A nanobody against the archaeal UPF0147 protein ENO35_04000

The starting design was a 117-residue nanobody that sat against a helical surface of ENO35_04000, an archaeal UPF0147 protein, mainly through its CDR2 loop. All structures and binding outcomes described here are computed predictions, and none was measured experimentally.

Target sequence: MSKAEEELRAVIEVFDDLIGDQSIPRNLRKVITETKEKLMSKKDSLDLRIASAIFALEDLVNDPSLPIHARSSIFTIIGKLESISSSLS

Starting design: QVQLQESGGGLVQAGGSLRLSCKASGITLSSFSTTWYRQAPGKERELVALINTIGRTYTVDSVKGRFTISRDNVQNTVYLEMNNLKPEDTAVYYCNAENLSLDLDYWGQGTQVTVSS

Here is the predicted structure of the unmutated complex.
């Protein structure tokens, strides 16, 4: 398992925690689920999948319905994804 | 009624420049993630550049350094500045506006870009 794949696996665990968090509105949990699915898809290059995920998550943190604790978790995911993306340059 | 209108395409010599525009009506593009896609004959549609609601941008490697996406919130328009154009950039270019939270997804009709050698 490459370092990038190992780091991505850790990110997926945080996604799963958010998806199971009932304090997050259902429509936002759906966005989180769809973002995870795109990130894991083999249809696009890893670089593109990571960029698309970061961008969707950045849009999500601006939604006023998002609980404050979920914002913290999402920023952690974004930071980890940015680290992975930098290692692929 | 929501409409995305692409314009600015045309025929240009290799090495030339074009600016594509995607003007929206019925929605405010600053609330949407906007993507330029392109589709060459016989090929699948591919992502070219993306700008999200907070203005962060991404361009694919094949056009990095040559293409720039931007948004003018006053004009409600997203642009694709294309420099140093190559024949392989020949395609129909499509504008897509998406808001995942609201399950909204809009497409323009496309504008043809043809780069002659």
């Amino acid at each position: 398992m490459s370092k990038a794949e190992e780091e991505l696996r850790a990110v997926i665990e945080v996604f799963d925690d958010l998806i199971g968090d009932q304090s997050i509105p259902r429509n936002l949990r759906k966005v989180i689920t769809e973002t995870k699915e795109k990130l894991m898809s083999k249809k696009d290059s890893l670089d593109l999948r990571i960029a698309s995920a970061i961008f969707a998550l950045e849009d999500l943190v601006n939604d006023p319905s998002l609980p404050i604790h979920a914002r913290s978790s999402i920023f952690t995911i974004i930071g980890k994804l940015e680290s992975i993306s930098s290692s692929l340059s | 009624q929501v409409q995305l209108q692409e314009s600015g395409g045309g025929l240009v010599q290799a090495g030339g420049s074009l600016r594509l525009s995607c003007k929206a009506s019925g929605i405010t593009l600053s609330s949407f993630s906007t993507t330029w896609y392109r589709q060459a004959p016989g090929k699948e549609r591919e992502l070219v550049a993306l700008i999200n609601t907070i203005g962060r941008t991404y361009t694919v490697d094949s056009v990095k350094g040559r293409f720039t996406i931007s948004r003018d919130n006053v004009q409600n328009t997203v642009y694709l500045e294309m420099n140093n154009l190559k024949p392989e950039d020949t395609a129909v270019y499509y504008c897509n506006a998406e808001n995942l939270s609201l399950d909204l997804d809009y497409w323009g009709q496309g504008t043809q870009v043809t780069v002659s050698s």

Numbering is sequential along each chain, and residues belong to the binder unless assigned to the target. L50, N52, R56 and Y58 gathered around target F55, while the stretch from N52 to R56 met the acidic target residues E58 and D59. Framework L47 rested on target L48, and CDR3 reached target N27 and V31.

The first mutant combined L50I in CDR2 with L100Y in CDR3, replacing leucines that lay against target F55 and V31, respectively. It was far inferior to the starting design by the score. No reliable bound arrangement emerged, so the effect of the branched isoleucine could not be separated from that of the larger tyrosine.

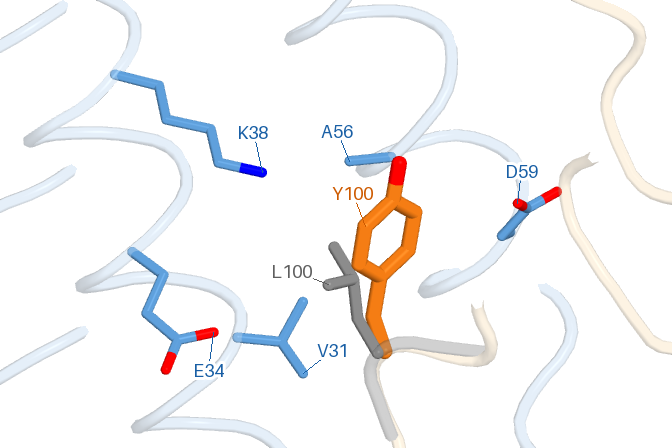
L100Y near target V31, E34, K38, A56 and D59, with the old side chain in gray, the new one in orange and target residues in blue. Only one of the repeated predictions is pictured each time, with dashes for its possible hydrogen bonds; the text goes by what most predictions agree on, which may be fewer bonds.

The next mutant paired L50W, beside target F55, with I54S, which removed a side chain resting on target E58. The pair was computed to be strongly unfavorable, and the binder could not be placed with confidence. Tryptophan may have crowded the interface, although the serine could also have contributed.

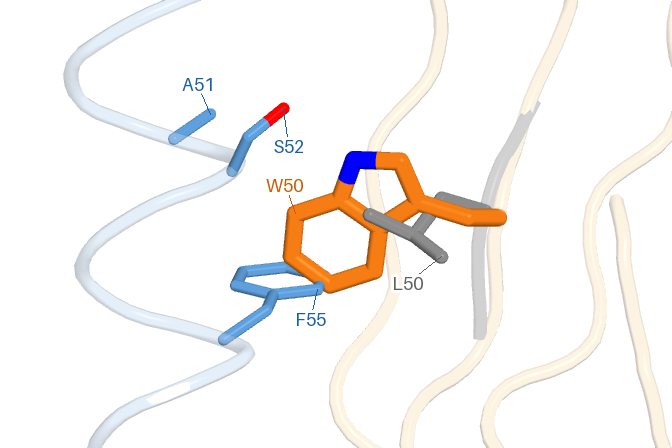
L50W laid onto the earlier design's pose, with target A51, S52 and F55.

T57F altered a CDR2 residue that only grazed target F55, and the accompanying S101A altered a CDR3 residue whose backbone hydrogen-bonded to target N27. This mutant was superior by the score and became the best design so far, with both changes carried forward. F57 still made only glancing contact and A101 kept the backbone bond, so the contacts neither explained the gain nor assigned it to one change.

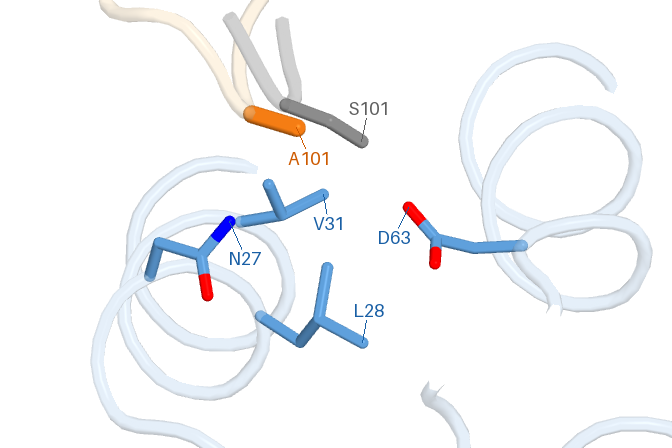
S101A with target N27, L28, V31 and D63.

Y58F removed the hydroxyl from a CDR2 tyrosine that hydrogen-bonded to target D47 and lay against target L48, A51 and F55. The score was essentially unchanged, and tyrosine was retained. Phenylalanine lost the hydrogen bond but touched the same residues, suggesting that the ring mattered more than its hydroxyl.

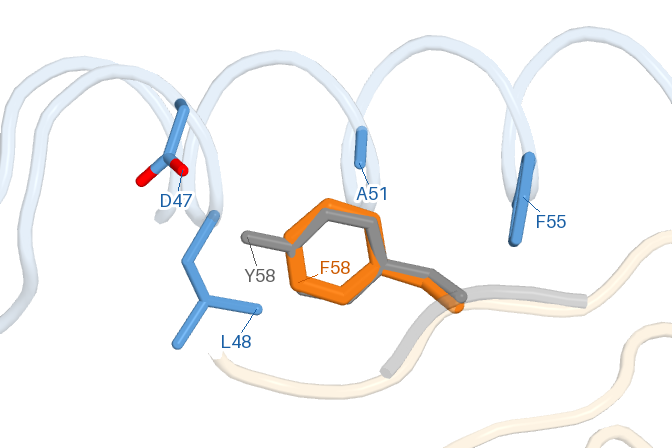
Y58F with target D47, L48, A51 and F55.

I54Q put an amide in place of the isoleucine that leaned on target E58. The change was computed to be about neutral and was not kept. Glutamine hydrogen-bonded to target N62 instead, apparently an even trade for the lost packing.

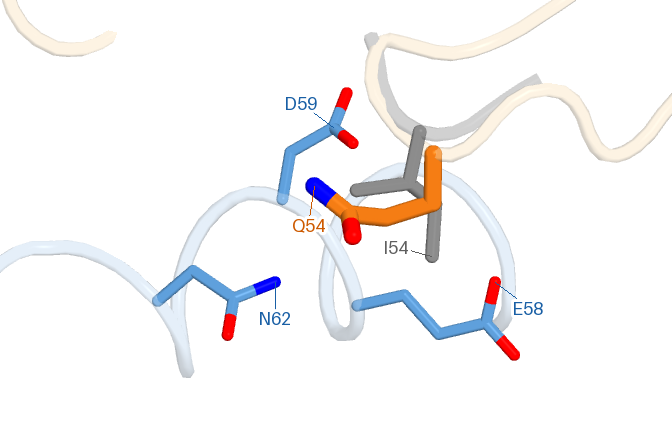
I54Q with target E58, D59 and N62.

R56Q and A101F were made together. R56 had lain against target F55 and formed a salt bridge with target E58, while A101 held target N27 through its backbone. By the score, the mutant was greatly inferior to the best design so far. Its placement was uncertain, and either the lost charge or the added bulk could have been responsible.

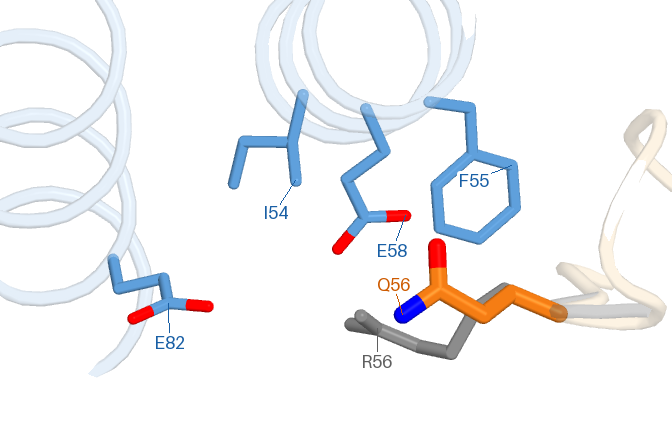
R56Q laid onto the earlier design's pose, with target I54, F55, E58 and E82.

L102R changed a CDR3 leucine that had no persistent contact with the target. It was computed to be favorable and joined F57 and A101 in the best design so far. Arginine found no lasting partner either, leaving the gain unexplained by its contacts. A charged side chain may simply have suited this part of the loop better.

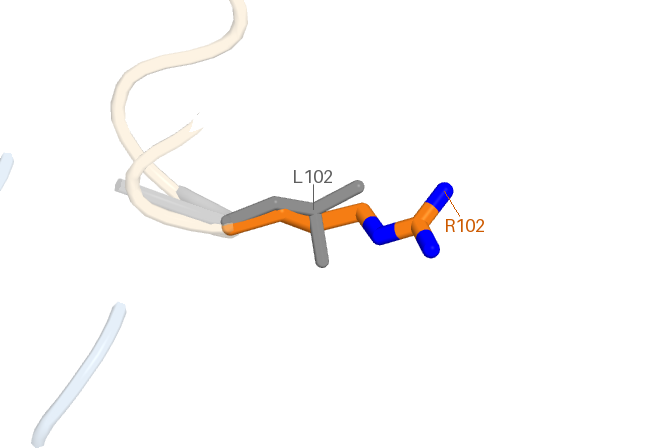
L102R, with no target residue close enough to be drawn.

R56L and D103S replaced two residues that formed salt bridges in the best design so far, to target E58 and K30, respectively. The result was far inferior by the score, with no dependable bound structure. Losing both charge pairs was a plausible cause, although their shares were unresolved.

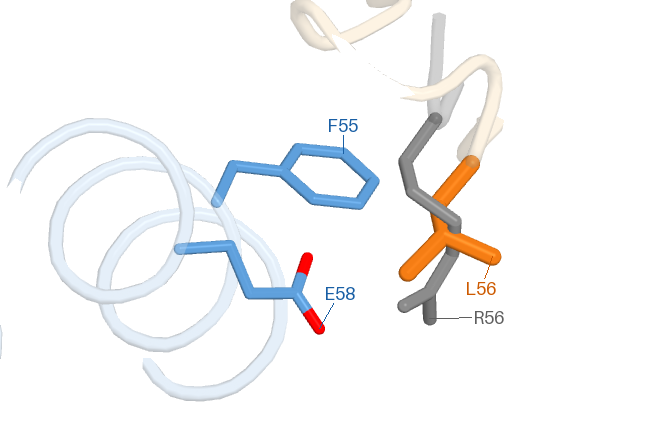
R56L with target F55 and E58.

L50F, made alone, enlarged the leucine lying against target F55. This change was computed to be highly unfavorable. The new ring touched target L48, S52 and F55, but L47 lost target L48, N52 lost a hydrogen bond to target D59, and E98 lost a salt bridge to target K38. The ring probably shifted the binder, gaining local contact at the expense of the wider interface.

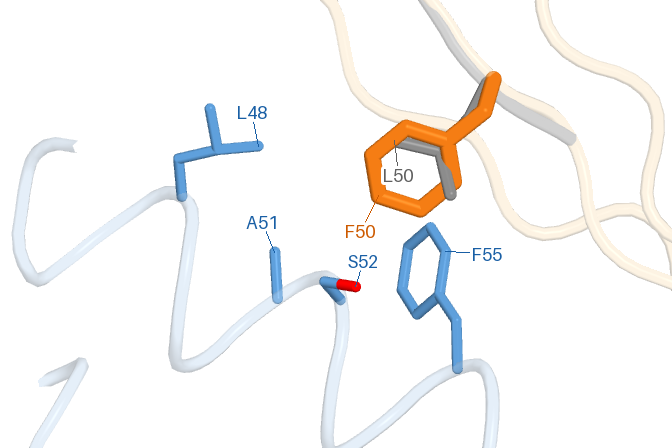
L50F with target L48, A51, S52 and F55.

In CDR3, A101S restored serine where the backbone bonded to target N27, while D103G removed the partner of target K30. The mutant was inferior by the score. Serine kept the backbone bond and added a hydrogen bond to target D63, but glycine made no stable contact, and the bridge from E98 to target K38 also disappeared. The lost salt bridges, or a more flexible loop, may have outweighed the new bond.

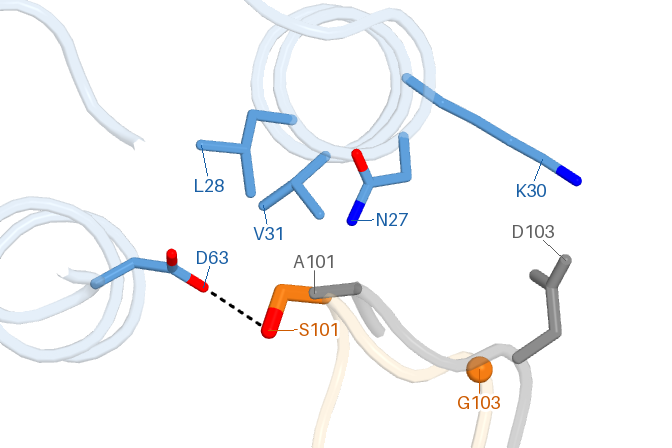
A101S and D103G with target N27, L28, K30, V31 and D63.

F57L exchanged the phenylalanine that brushed target F55 for a smaller, aliphatic residue. The computed effect was strongly unfavorable. Leucine made similarly marginal contact, yet N52 no longer hydrogen-bonded to target D59. This suggested that F57 acted indirectly, perhaps by supporting the shape of CDR2.

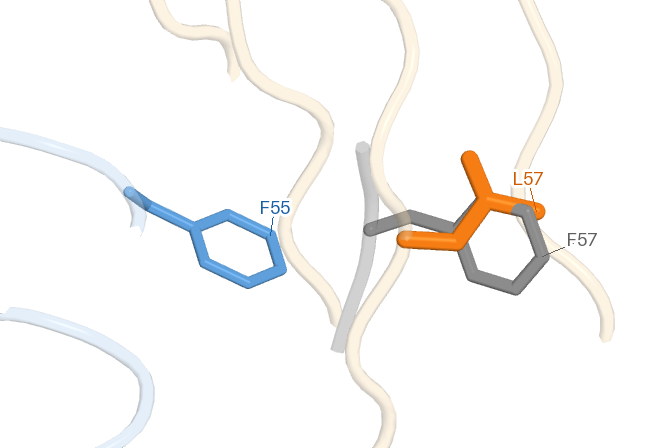
F57L with target F55.

T53K replaced a threonine that hydrogen-bonded to target D59 through both backbone and side chain, and R56L removed the arginine beside target F55 and E58. Together they left the design far inferior by the score, without a trustworthy position on the target. Lysine might seem suited to an acidic patch, but it probably could not reproduce the short threonine's geometry or make up for the missing arginine.

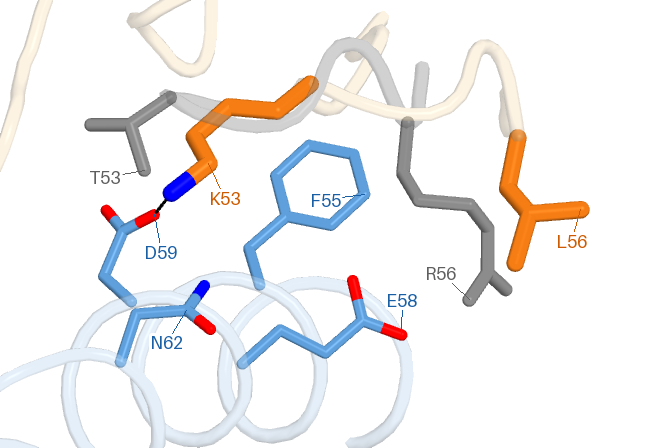
R56L and T53K with target F55, E58, D59 and N62.

F57A and Y58S removed adjacent rings, the first skimming target F55 and the second contacting target D47, L48, A51 and F55. The combination was computed to be very unfavorable. A57 still skimmed target F55, S58 retained that residue alone, and the bond from N52 to target D59 was lost. Reduced packing and weaker loop support could both have played a part.

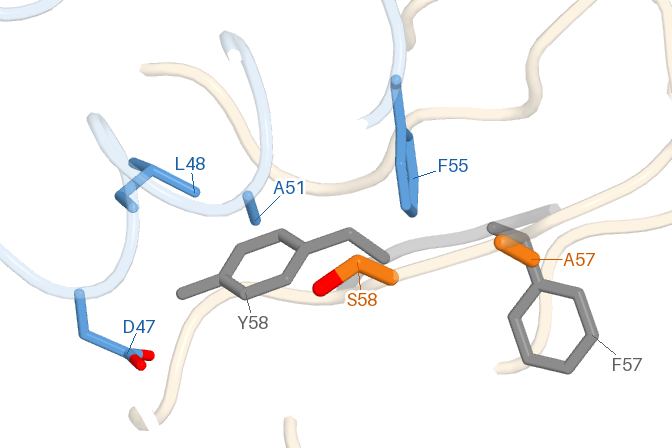
Y58S and F57A with target D47, L48, A51 and F55.

I54R introduced a positive charge where isoleucine rested on target E58. By the score, it was inferior to the best design so far. Arginine formed no salt bridge and instead hydrogen-bonded to target N62. Since glutamine had made that contact without penalty, the greater length or the charge of arginine may have been the cost.

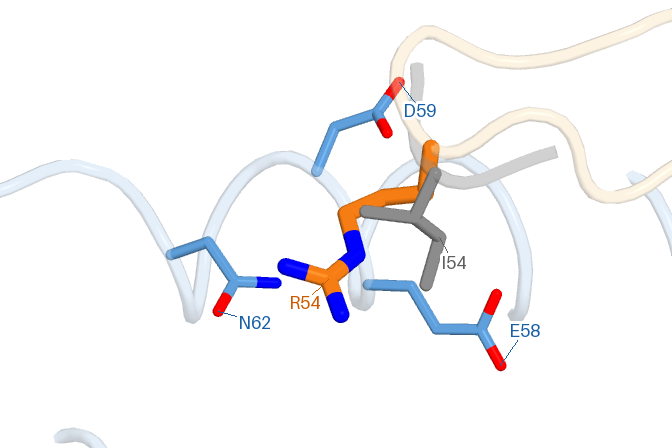
I54R with target E58, D59 and N62.

Y58E placed a carboxylate where tyrosine bonded to target D47 and covered target L48, A51 and F55. It was computed to be markedly unfavorable. Glutamate kept only target A51 and F55. L50 gained contact with target S52 and V60 with target L48, but N52 lost its bond to target D59. An acid was probably a poor match for a hydrophobic patch bordered by an aspartate.

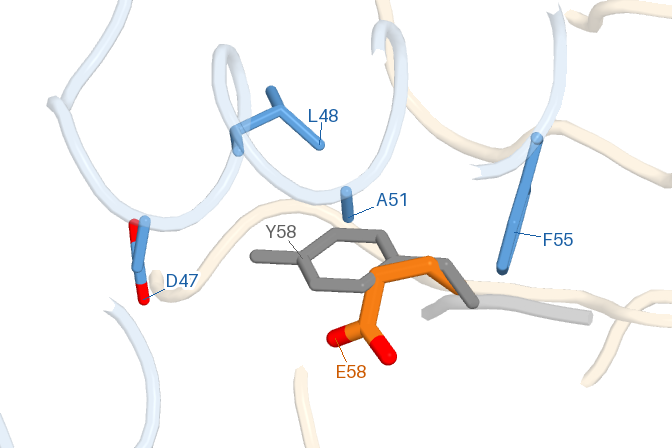
Y58E with target D47, L48, A51 and F55.

R56K and Y58N changed two neighbors of target F55, which also bonded to target E58 and D47, respectively. This mutant was far inferior by the score, and no convincing complex was predicted. Preserving the positive charge was not enough in this pairing, though loss of the aromatic ring alone might have accounted for the result.

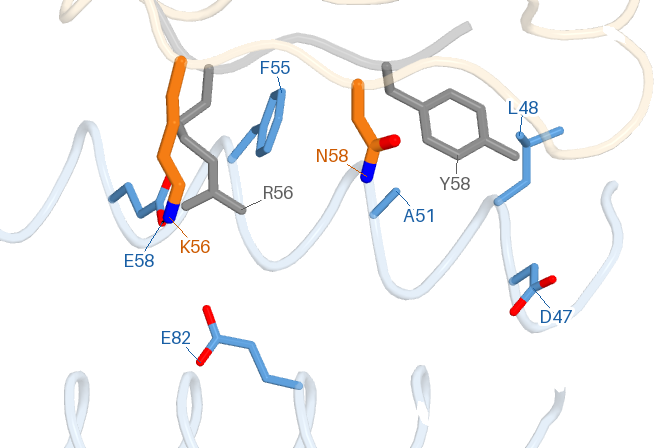
R56K and Y58N with target D47, L48, A51, F55, E58 and E82.

The best design overall carried T57F, S101A and L102R. It was far superior to the starting design by the score, and its interface was predicted with moderate confidence.

Final design: QVQLQESGGGLVQAGGSLRLSCKASGITLSSFSTTWYRQAPGKERELVALINTIGRFYTVDSVKGRFTISRDNVQNTVYLEMNNLKPEDTAVYYCNAENLARDLDYWGQGTQVTVSS

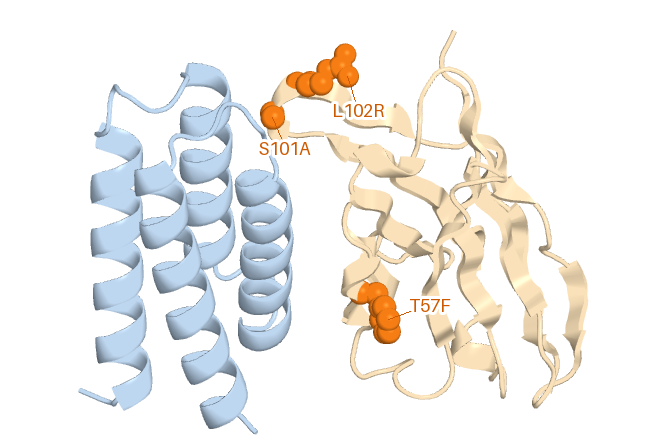
The final complex, with the target in pale blue, the binder in pale orange and side chains that differ from the start as orange spheres.

The predictions favored a binder that covered target F55 and the nearby L48 and A51 with leucines at positions 47 and 50 and an aromatic ring, tyrosine or phenylalanine, at 58. Target E58 and D59 were met by the short hydrogen-bonding side chains of N52 and T53 and by R56, while position 54 accepted isoleucine or glutamine. In CDR3, L100 rested on target V31, the backbone of A101 held target N27, and the acidic E98 and D103 paired with target K38 and K30. Of these positions, only 50, 54 and 58 were changed singly, so the other preferences were less certain. Phenylalanine at 57 and arginine at 102 were favored despite little or no direct contact. The predictions argued against an aromatic ring at 50, arginine at 54, a smaller residue at 57, small polar or acidic residues at 58, and combinations that gave up the salt bridges of R56 or D103.